User: The target is a bacterial thioredoxin-like fold domain-containing protein, possibly just one domain of it: MAKVQVEFINTCPSCDEYARMIESVAGKFVEEVAVKIYYTGKDMDYIRKYGMVTKGTMIVNGKKKIDNITRSIVEKAIAEELGR

The starting minibinder has 92 residues: SEEAEDEEMIRIAADSMYRQVMQALKDAEDGDEEAAMREIARLMRIFLRQVKNIAKRLGSARDLARRLARRKFRKSPRLRREFRRAYRRVFN

This is the structural model for those sequences.
């Protein structure tokens, strides 16, 4: 039962590295963080919430959007939502 | 209904594509026009690939997308030409 929901909108093959990194960082929190990856060429579910997304974008709890994706930024964003 | 929801997704995506195209043009006013046109083509293709996915279950999706683009780019023959080029690339 996850406390933090992380969504990543994967906009191109070069974003796959970010998706893997996000999953790796989230895995450190085990069951506290859930990750959902959307691929803009295949998935449509994110459009109602976020519109047309054109750059690899991480969204935390449906509100905080991050498009400058580094390991440090991802770790800080998740830790902040967990109250750490 | 699912049809109404799919149509709304296309409208939301079209509005988003339009705003980003107009921003790309604005950002390029004193810059690299060729780069701006490449970005615009990319934006249009992203929109049309999403339309293609919706078209698998909504028969009117392609026609709706074309109508929306024609209305949004009414004042720019250049952008209409770019959209038609992107459309052909995605749908052949």
């Amino acid at each position: 039962m996850a406390k933090v929901q992380v969504e990543f909108i994967n906009t191109c093959p070069s974003c796959d590295e970010y998706a893997r990194m996000i999953e790796s960082v989230a895995g450190k929190f085990v069951e506290e963080v859930a990750v959902k990856i959307y691929y803009t060429g295949k998935d449509m579910d994110y459009i109602r919430k976020y519109g047309m997304v054109t750059k690899g974008t991480m969204i935390v709890n449906g509100k905080k959007k991050i498009d400058n994706i580094t390991r440090s930024i991802v770790e800080k964003a998740i830790a902040e939502e967990l109250g750490r | 209904s699912e049809e109404a929801e799919d149509e709304e997704m296309i409208r939301i995506a079209a509005d988003s594509m339009y705003r980003q195209v107009m921003q790309a043009l604005k950002d390029a006013e004193d810059g690299d026009e060729e780069a701006a046109m490449r970005e615009i083509a990319r934006l249009m293709r992203i929109f049309l690939r999403q339309v293609k996915n919706i078209a698998k279950r909504l028969g009117s999706a392609r026609d709706l997308a074309r109508r929306l683009a024609r209305r949004k780019f009414r004042k720019s023959p250049r952008l209409r030409r770019e959209f038609r080029r992107a459309y052909r690339r995605v749908f052949n």

Where do they meet?

Advisor: The site is mostly loop, running from target T40 to T54, with target I47 and R48 on a helix. Binder helix 1 sets M9 and I12 against target I47. Binder S16 and M17, joined by L43, I46 and F47 from helix 2, surround target M52, while binder Q20, R42, Q50 and N53 supply hydrogen bonds across the site. All structures and outcomes here are computed, and none has been checked by experiment.

User: What does S16D do in binder helix 1?

Advisor: It is predicted to destabilize the complex. Serine lies against target M52 and hydrogen-bonds to its backbone, whereas the aspartate candidate has no reliable docked arrangement. A negative charge may be hard to accommodate so close to that loop. The start remains the running best.

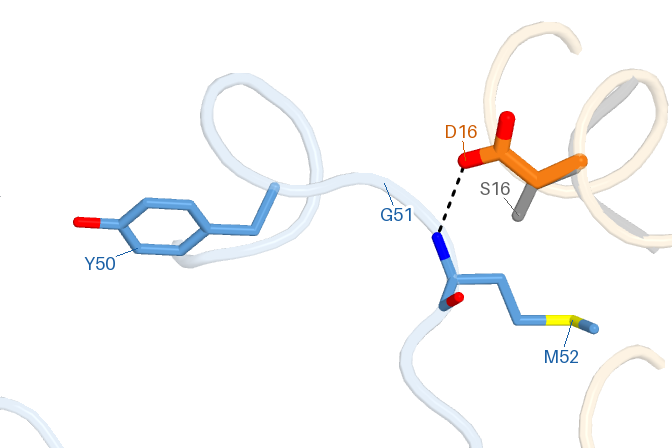
S16D beside target Y50, G51 and M52, with the old side chain gray, the new one orange and target residues blue. Throughout, dashed lines are the polar contacts of just the one model drawn; a bond that most other predictions lack is treated as absent in the text.

User: How about I46F, in helix 2?

Advisor: This candidate comes out far ahead in the prediction and becomes the running best. Isoleucine contacts target M52 and T54, and phenylalanine extends that reach to target T40 and V53. Binder R42 shifts its hydrogen bond from the backbone of target T54 to the side chain, while binder M9 and L43 lose contact with target R48 and T54, respectively. The broad ring probably covers the loop surface well enough to outweigh those losses.

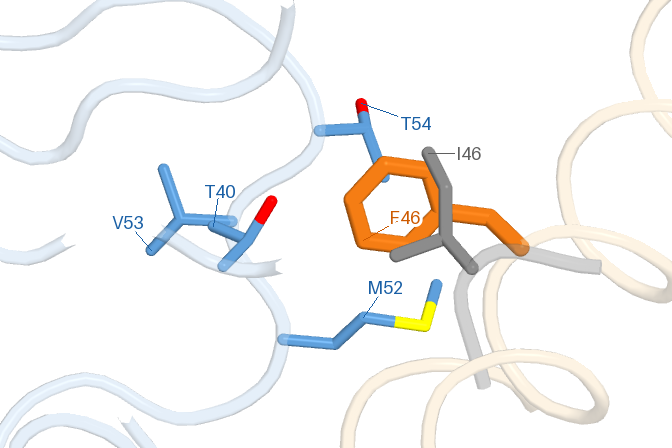
I46F with target T40, M52, V53 and T54.

User: What if that ring becomes histidine, F46H?

Advisor: Predicted affinity decreases, so F46 stays. Histidine retains target M52, V53 and T54 and adds a hydrogen bond to the V53 backbone, but loses target T40. The bond apparently cannot compensate for a smaller, more polar ring.

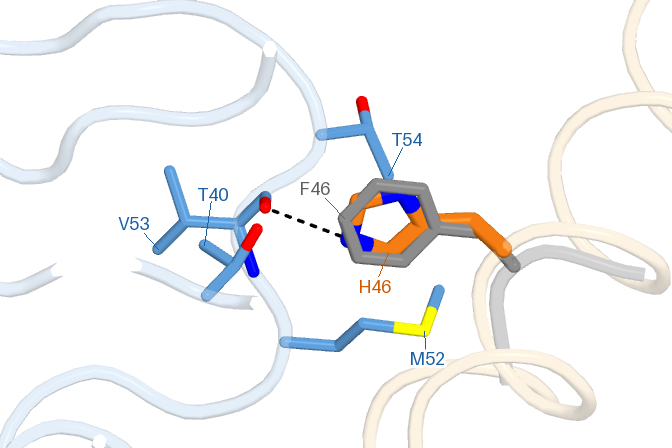
F46H with target T40, M52, V53 and T54.

User: And L43F, a turn earlier on the same helix?

Advisor: It is expected to hurt. Leucine rests against target M52, but phenylalanine only grazes target M52 and T54. Binder S16 also loses contact with target G51, and binder R42 loses its hydrogen bond to target T54. The extra bulk may disturb the fit around it.

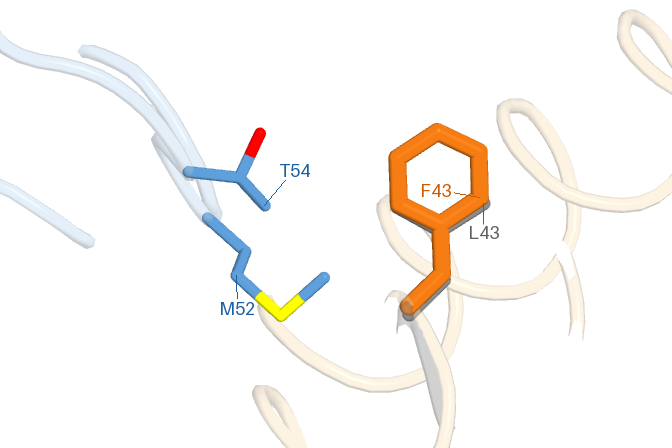
L43F near target M52 and T54.

User: How does N53M fare, farther along helix 2?

Advisor: It is predicted to stabilize the complex, making I46F+N53M the running best. Asparagine hydrogen-bonds to the backbone of target G41 and contacts target M44. Methionine gives up that bond and lies against both residues, suggesting that nonpolar contact suits this patch better.

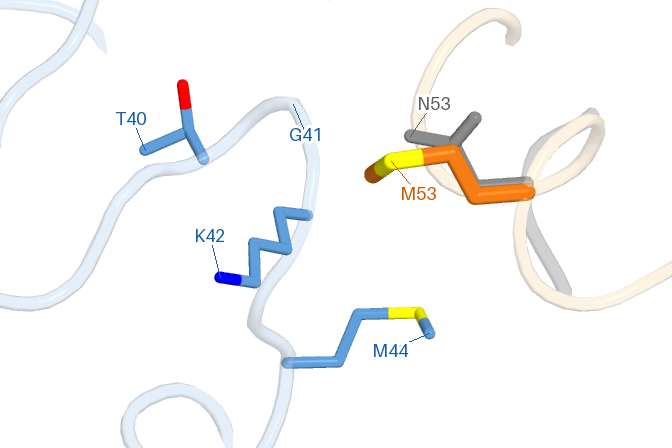
N53M with target T40, G41, K42 and M44.

User: What happens with E8L, early in helix 1?

Advisor: The prediction is essentially unchanged, and E8 is retained. Glutamate and leucine both merely brush target R48. Binder E5 gains a salt bridge to that arginine, without evident benefit.

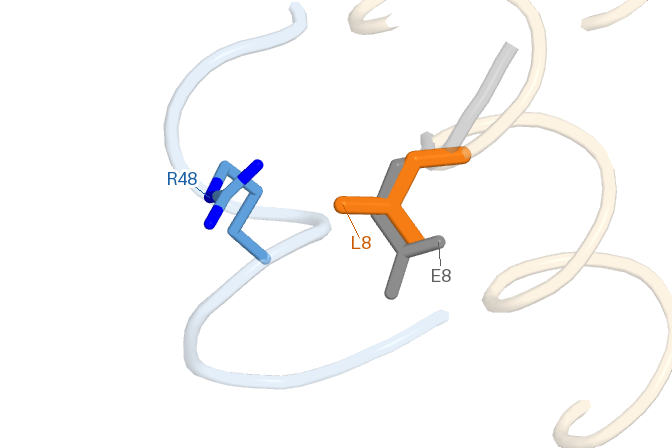
E8L near target R48.

User: What does lysine do in F46K?

Advisor: Predicted affinity decreases sharply. Where phenylalanine spans target T40, M52, V53 and T54, lysine keeps only T54. A flexible, charged chain seems a poor substitute for a flat hydrophobic face.

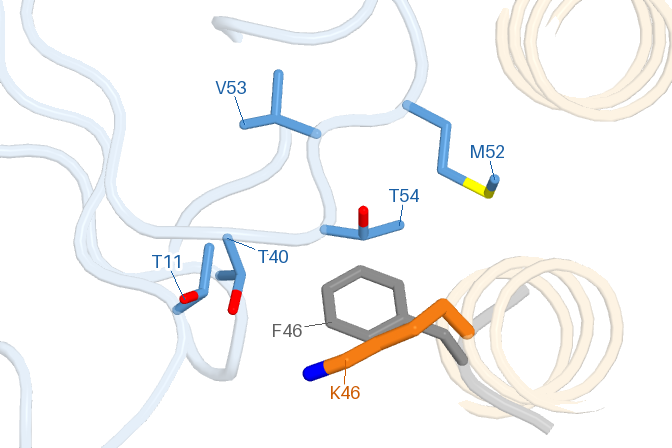
F46K with target T11, T40, M52, V53 and T54.

User: And the opposite charge, F46D?

Advisor: That comes out far behind in the prediction. The ring's spread across the target loops gives way to a complex too uncertain to describe. Aspartate is short and costly to remove from water, which plausibly explains the result.

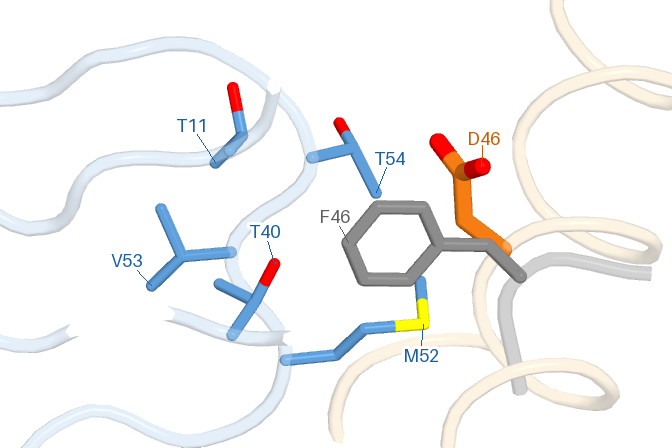
F46D with target T11, T40, M52, V53 and T54.

User: What about the neighboring position, with F47V?

Advisor: It is predicted to destabilize the complex greatly. Binder F47 has only marginal contact with target M52 in the running best, yet the valine candidate cannot be placed with confidence. Direct contacts do not explain this, though the ring might support the binder's own helix packing.

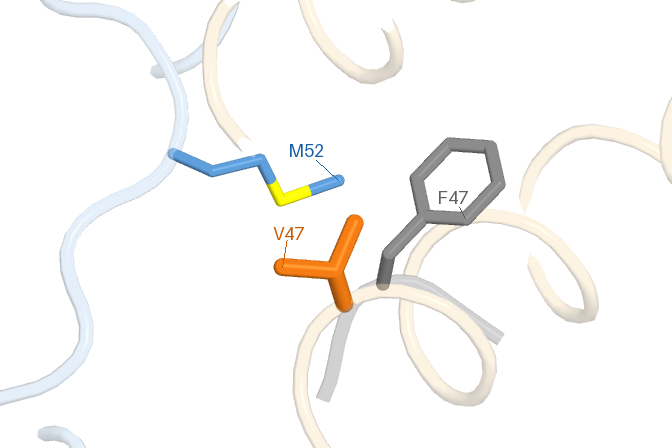
F47V near target M52.

User: Does trimming helix 2's arginine with R57A matter?

Advisor: The candidate is about level in the prediction and is not carried forward. Arginine skims target M44, and alanine makes no consistent target contact, so this position appears peripheral.

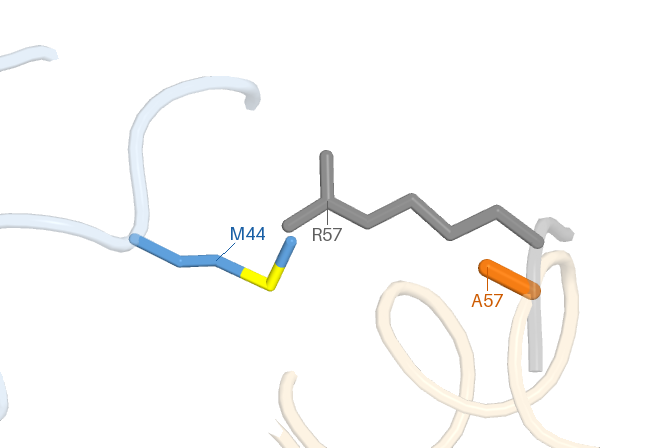
R57A near target M44.

User: Back in helix 1, how does I12Y do?

Advisor: It is expected to hurt badly. Isoleucine sits against target I47, while tyrosine meets target R48 instead. Binder E8 gains a salt bridge to target R48, and binder Q50 trades its hydrogen bond with target Y46 for one with the target T40 backbone. The larger side chain probably spoils a close aliphatic fit that these polar contacts cannot replace.

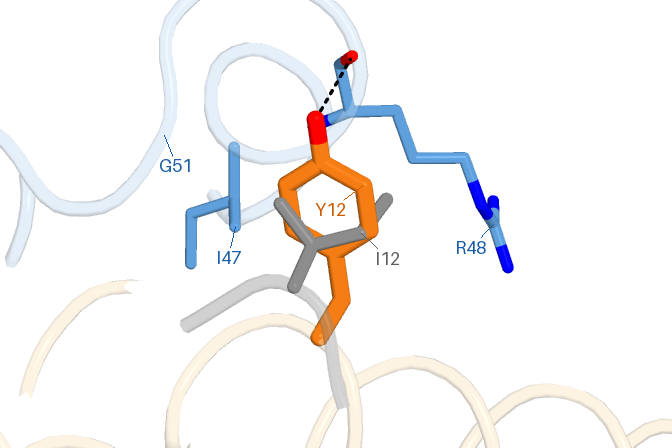
I12Y with target I47, R48 and G51.

User: What about E5D, near the binder's amino terminus?

Advisor: Predicted affinity holds steady, and E5 stays. Glutamate hardly reaches target R48, whereas aspartate forms a salt bridge with it. Competition from water may leave such a pair worth little.

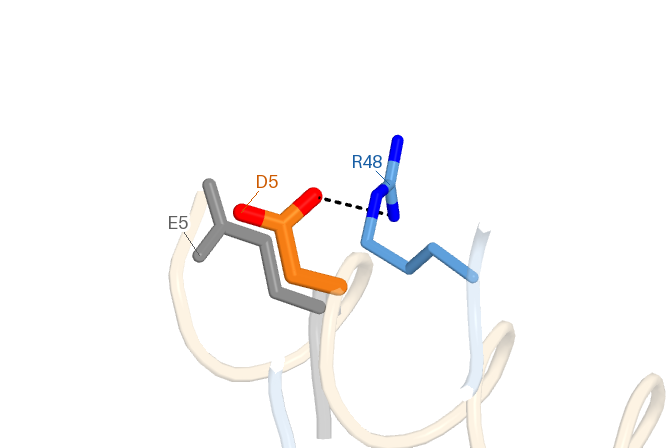
E5D near target R48.

User: How does the shorter, branched side chain of M53V compare?

Advisor: It roughly ties in the prediction, so the running best keeps methionine. Both side chains contact target G41 and M44. With valine, binder A13 also meets target I47, and binder Q50 contacts target M44 and hydrogen-bonds to the target T40 backbone, for no net gain. Either nonpolar shape seems adequate.

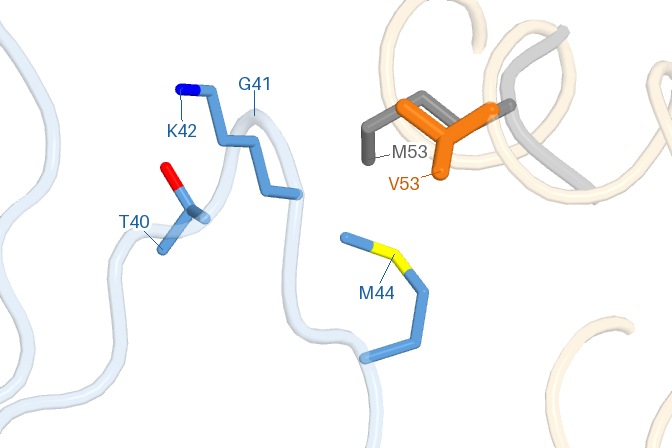
M53V with target T40, G41, K42 and M44.

User: What does introducing a charge with F47D do?

Advisor: Predicted affinity decreases steeply. Phenylalanine only lightly touches target M52, but with aspartate no dependable binding arrangement emerges. This would fit a structural role for the ring, although the contacts cannot establish one.

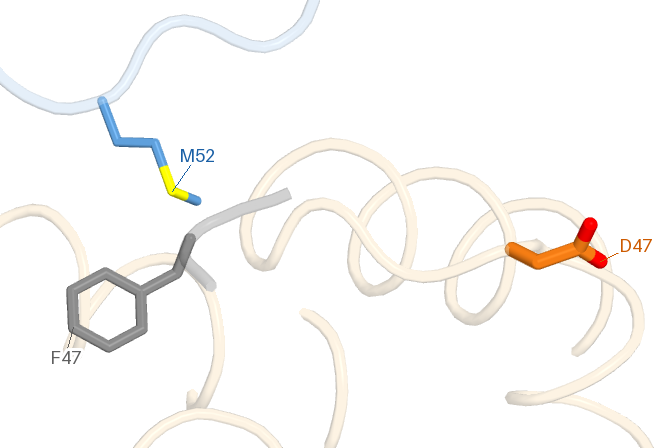
F47D near target M52, with the variant laid onto the earlier design's pose.

User: And A13L, in helix 1?

Advisor: It is expected to help, and the running best becomes A13L+I46F+N53M. Alanine scarcely reaches target I47 and M52, while leucine settles against both. Binder M9 also picks up contact with target I47. Leucine likely fills spare room between these hydrophobic target side chains.

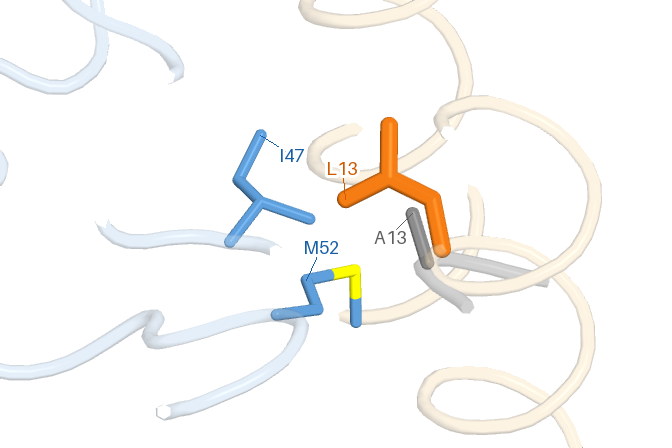
A13L with target I47 and M52.

User: How does isoleucine fare in F47I?

Advisor: The candidate falls far behind in the prediction. Phenylalanine's glancing contact with target M52 again gives way to an uncertain placement. Given the valine and aspartate results, hydrophobicity alone appears insufficient, and the ring's size or shape may matter.

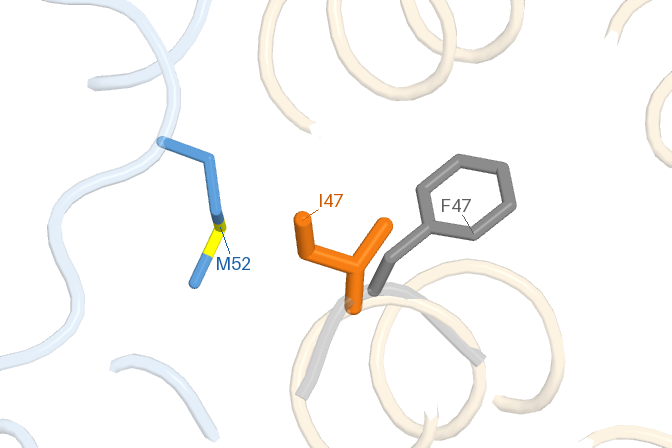
F47I near target M52.

User: What about threonine, with F46T?

Advisor: It is predicted to destabilize the complex substantially. In the running best, phenylalanine covers target T11, T40, M52, V53 and T54, of which threonine keeps only M52 and T54. Binder E8 gains a salt bridge to target R48 and binder M53 reaches target T40, but these apparently cannot replace the ring's coverage.

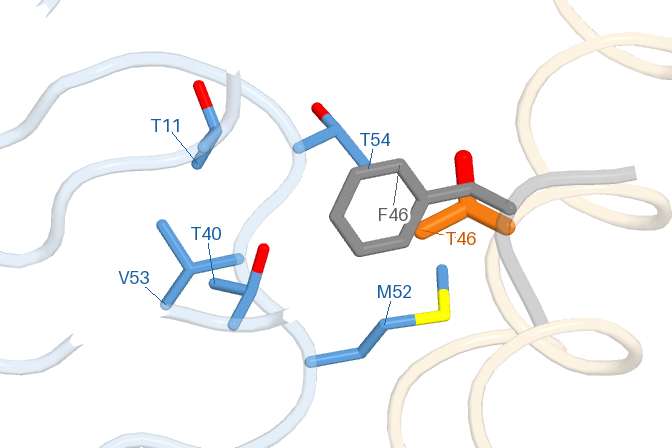
F46T with target T11, T40, M52, V53 and T54.

User: What does Q20V do in helix 1?

Advisor: It comes out behind in the prediction. Glutamine hydrogen-bonds to the backbone of target M52, which valine's side chain cannot do, and only faint contact with that residue remains. Binder S16 loses target G51, binder R42 loses its bond to target T54, and binder L43 moves from target M52 to T54. Glutamine may help align the binder along this loop.

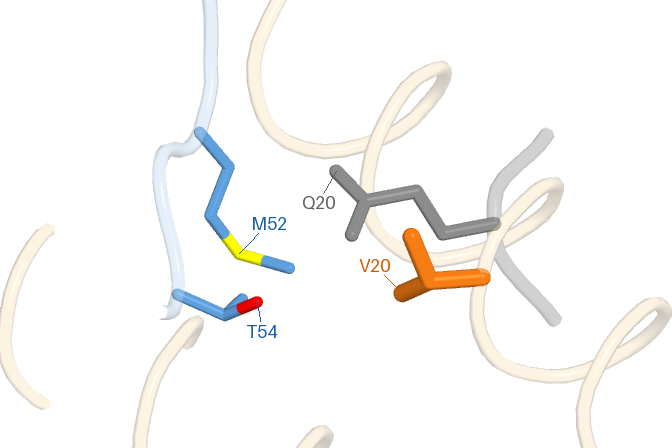
Q20V near target M52 and T54.

User: Which candidate is best overall?

Advisor: A13L+I46F+N53M comes out far ahead of the start in the prediction, with a confidently modeled interface. Its sequence is: SEEAEDEEMIRILADSMYRQVMQALKDAEDGDEEAAMREIARLMRFFLRQVKMIAKRLGSARDLARRLARRKFRKSPRLRREFRRAYRRVFN

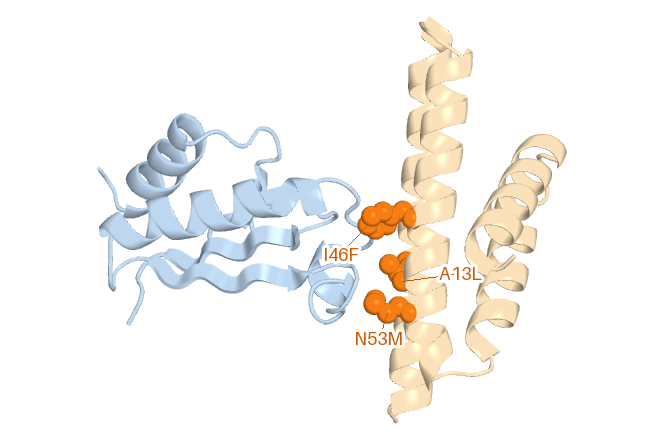
The whole final complex, with the target pale blue, the binder pale orange and the side chains changed by A13L+I46F+N53M as orange spheres.

User: What does this target want from a binder?

Advisor: The predictions favor fitted hydrophobic coverage of target M52, I47 and M44. The largest gain comes from phenylalanine at binder position 46, which spans target T11, T40 and M52 through T54. Leucine at binder 13 bridges target I47 and M52, beside isoleucine at 12, and methionine or valine at binder 53 suits target G41 and M44. Phenylalanine is strongly preferred at binder 47 despite little direct contact. Binder M9, M17 and I54 add nonpolar contacts, though no candidate varies them.

Around that core, the predictions favor neutral hydrogen-bonding side chains, binder S16 and Q20, along the backbone of target M52. Binder R42 and Q50 bond to target T54 and Y46, respectively, but their contributions are not isolated.

On the binder, the predictions disfavor charged or smaller side chains at 46, loss of the ring at 47, aspartate at 16, valine at 20, and the bulkier aromatics tried at 12 and 43. Mutations at binder 5, 8 and 57 make little predicted difference, even when a salt bridge to target R48 appears.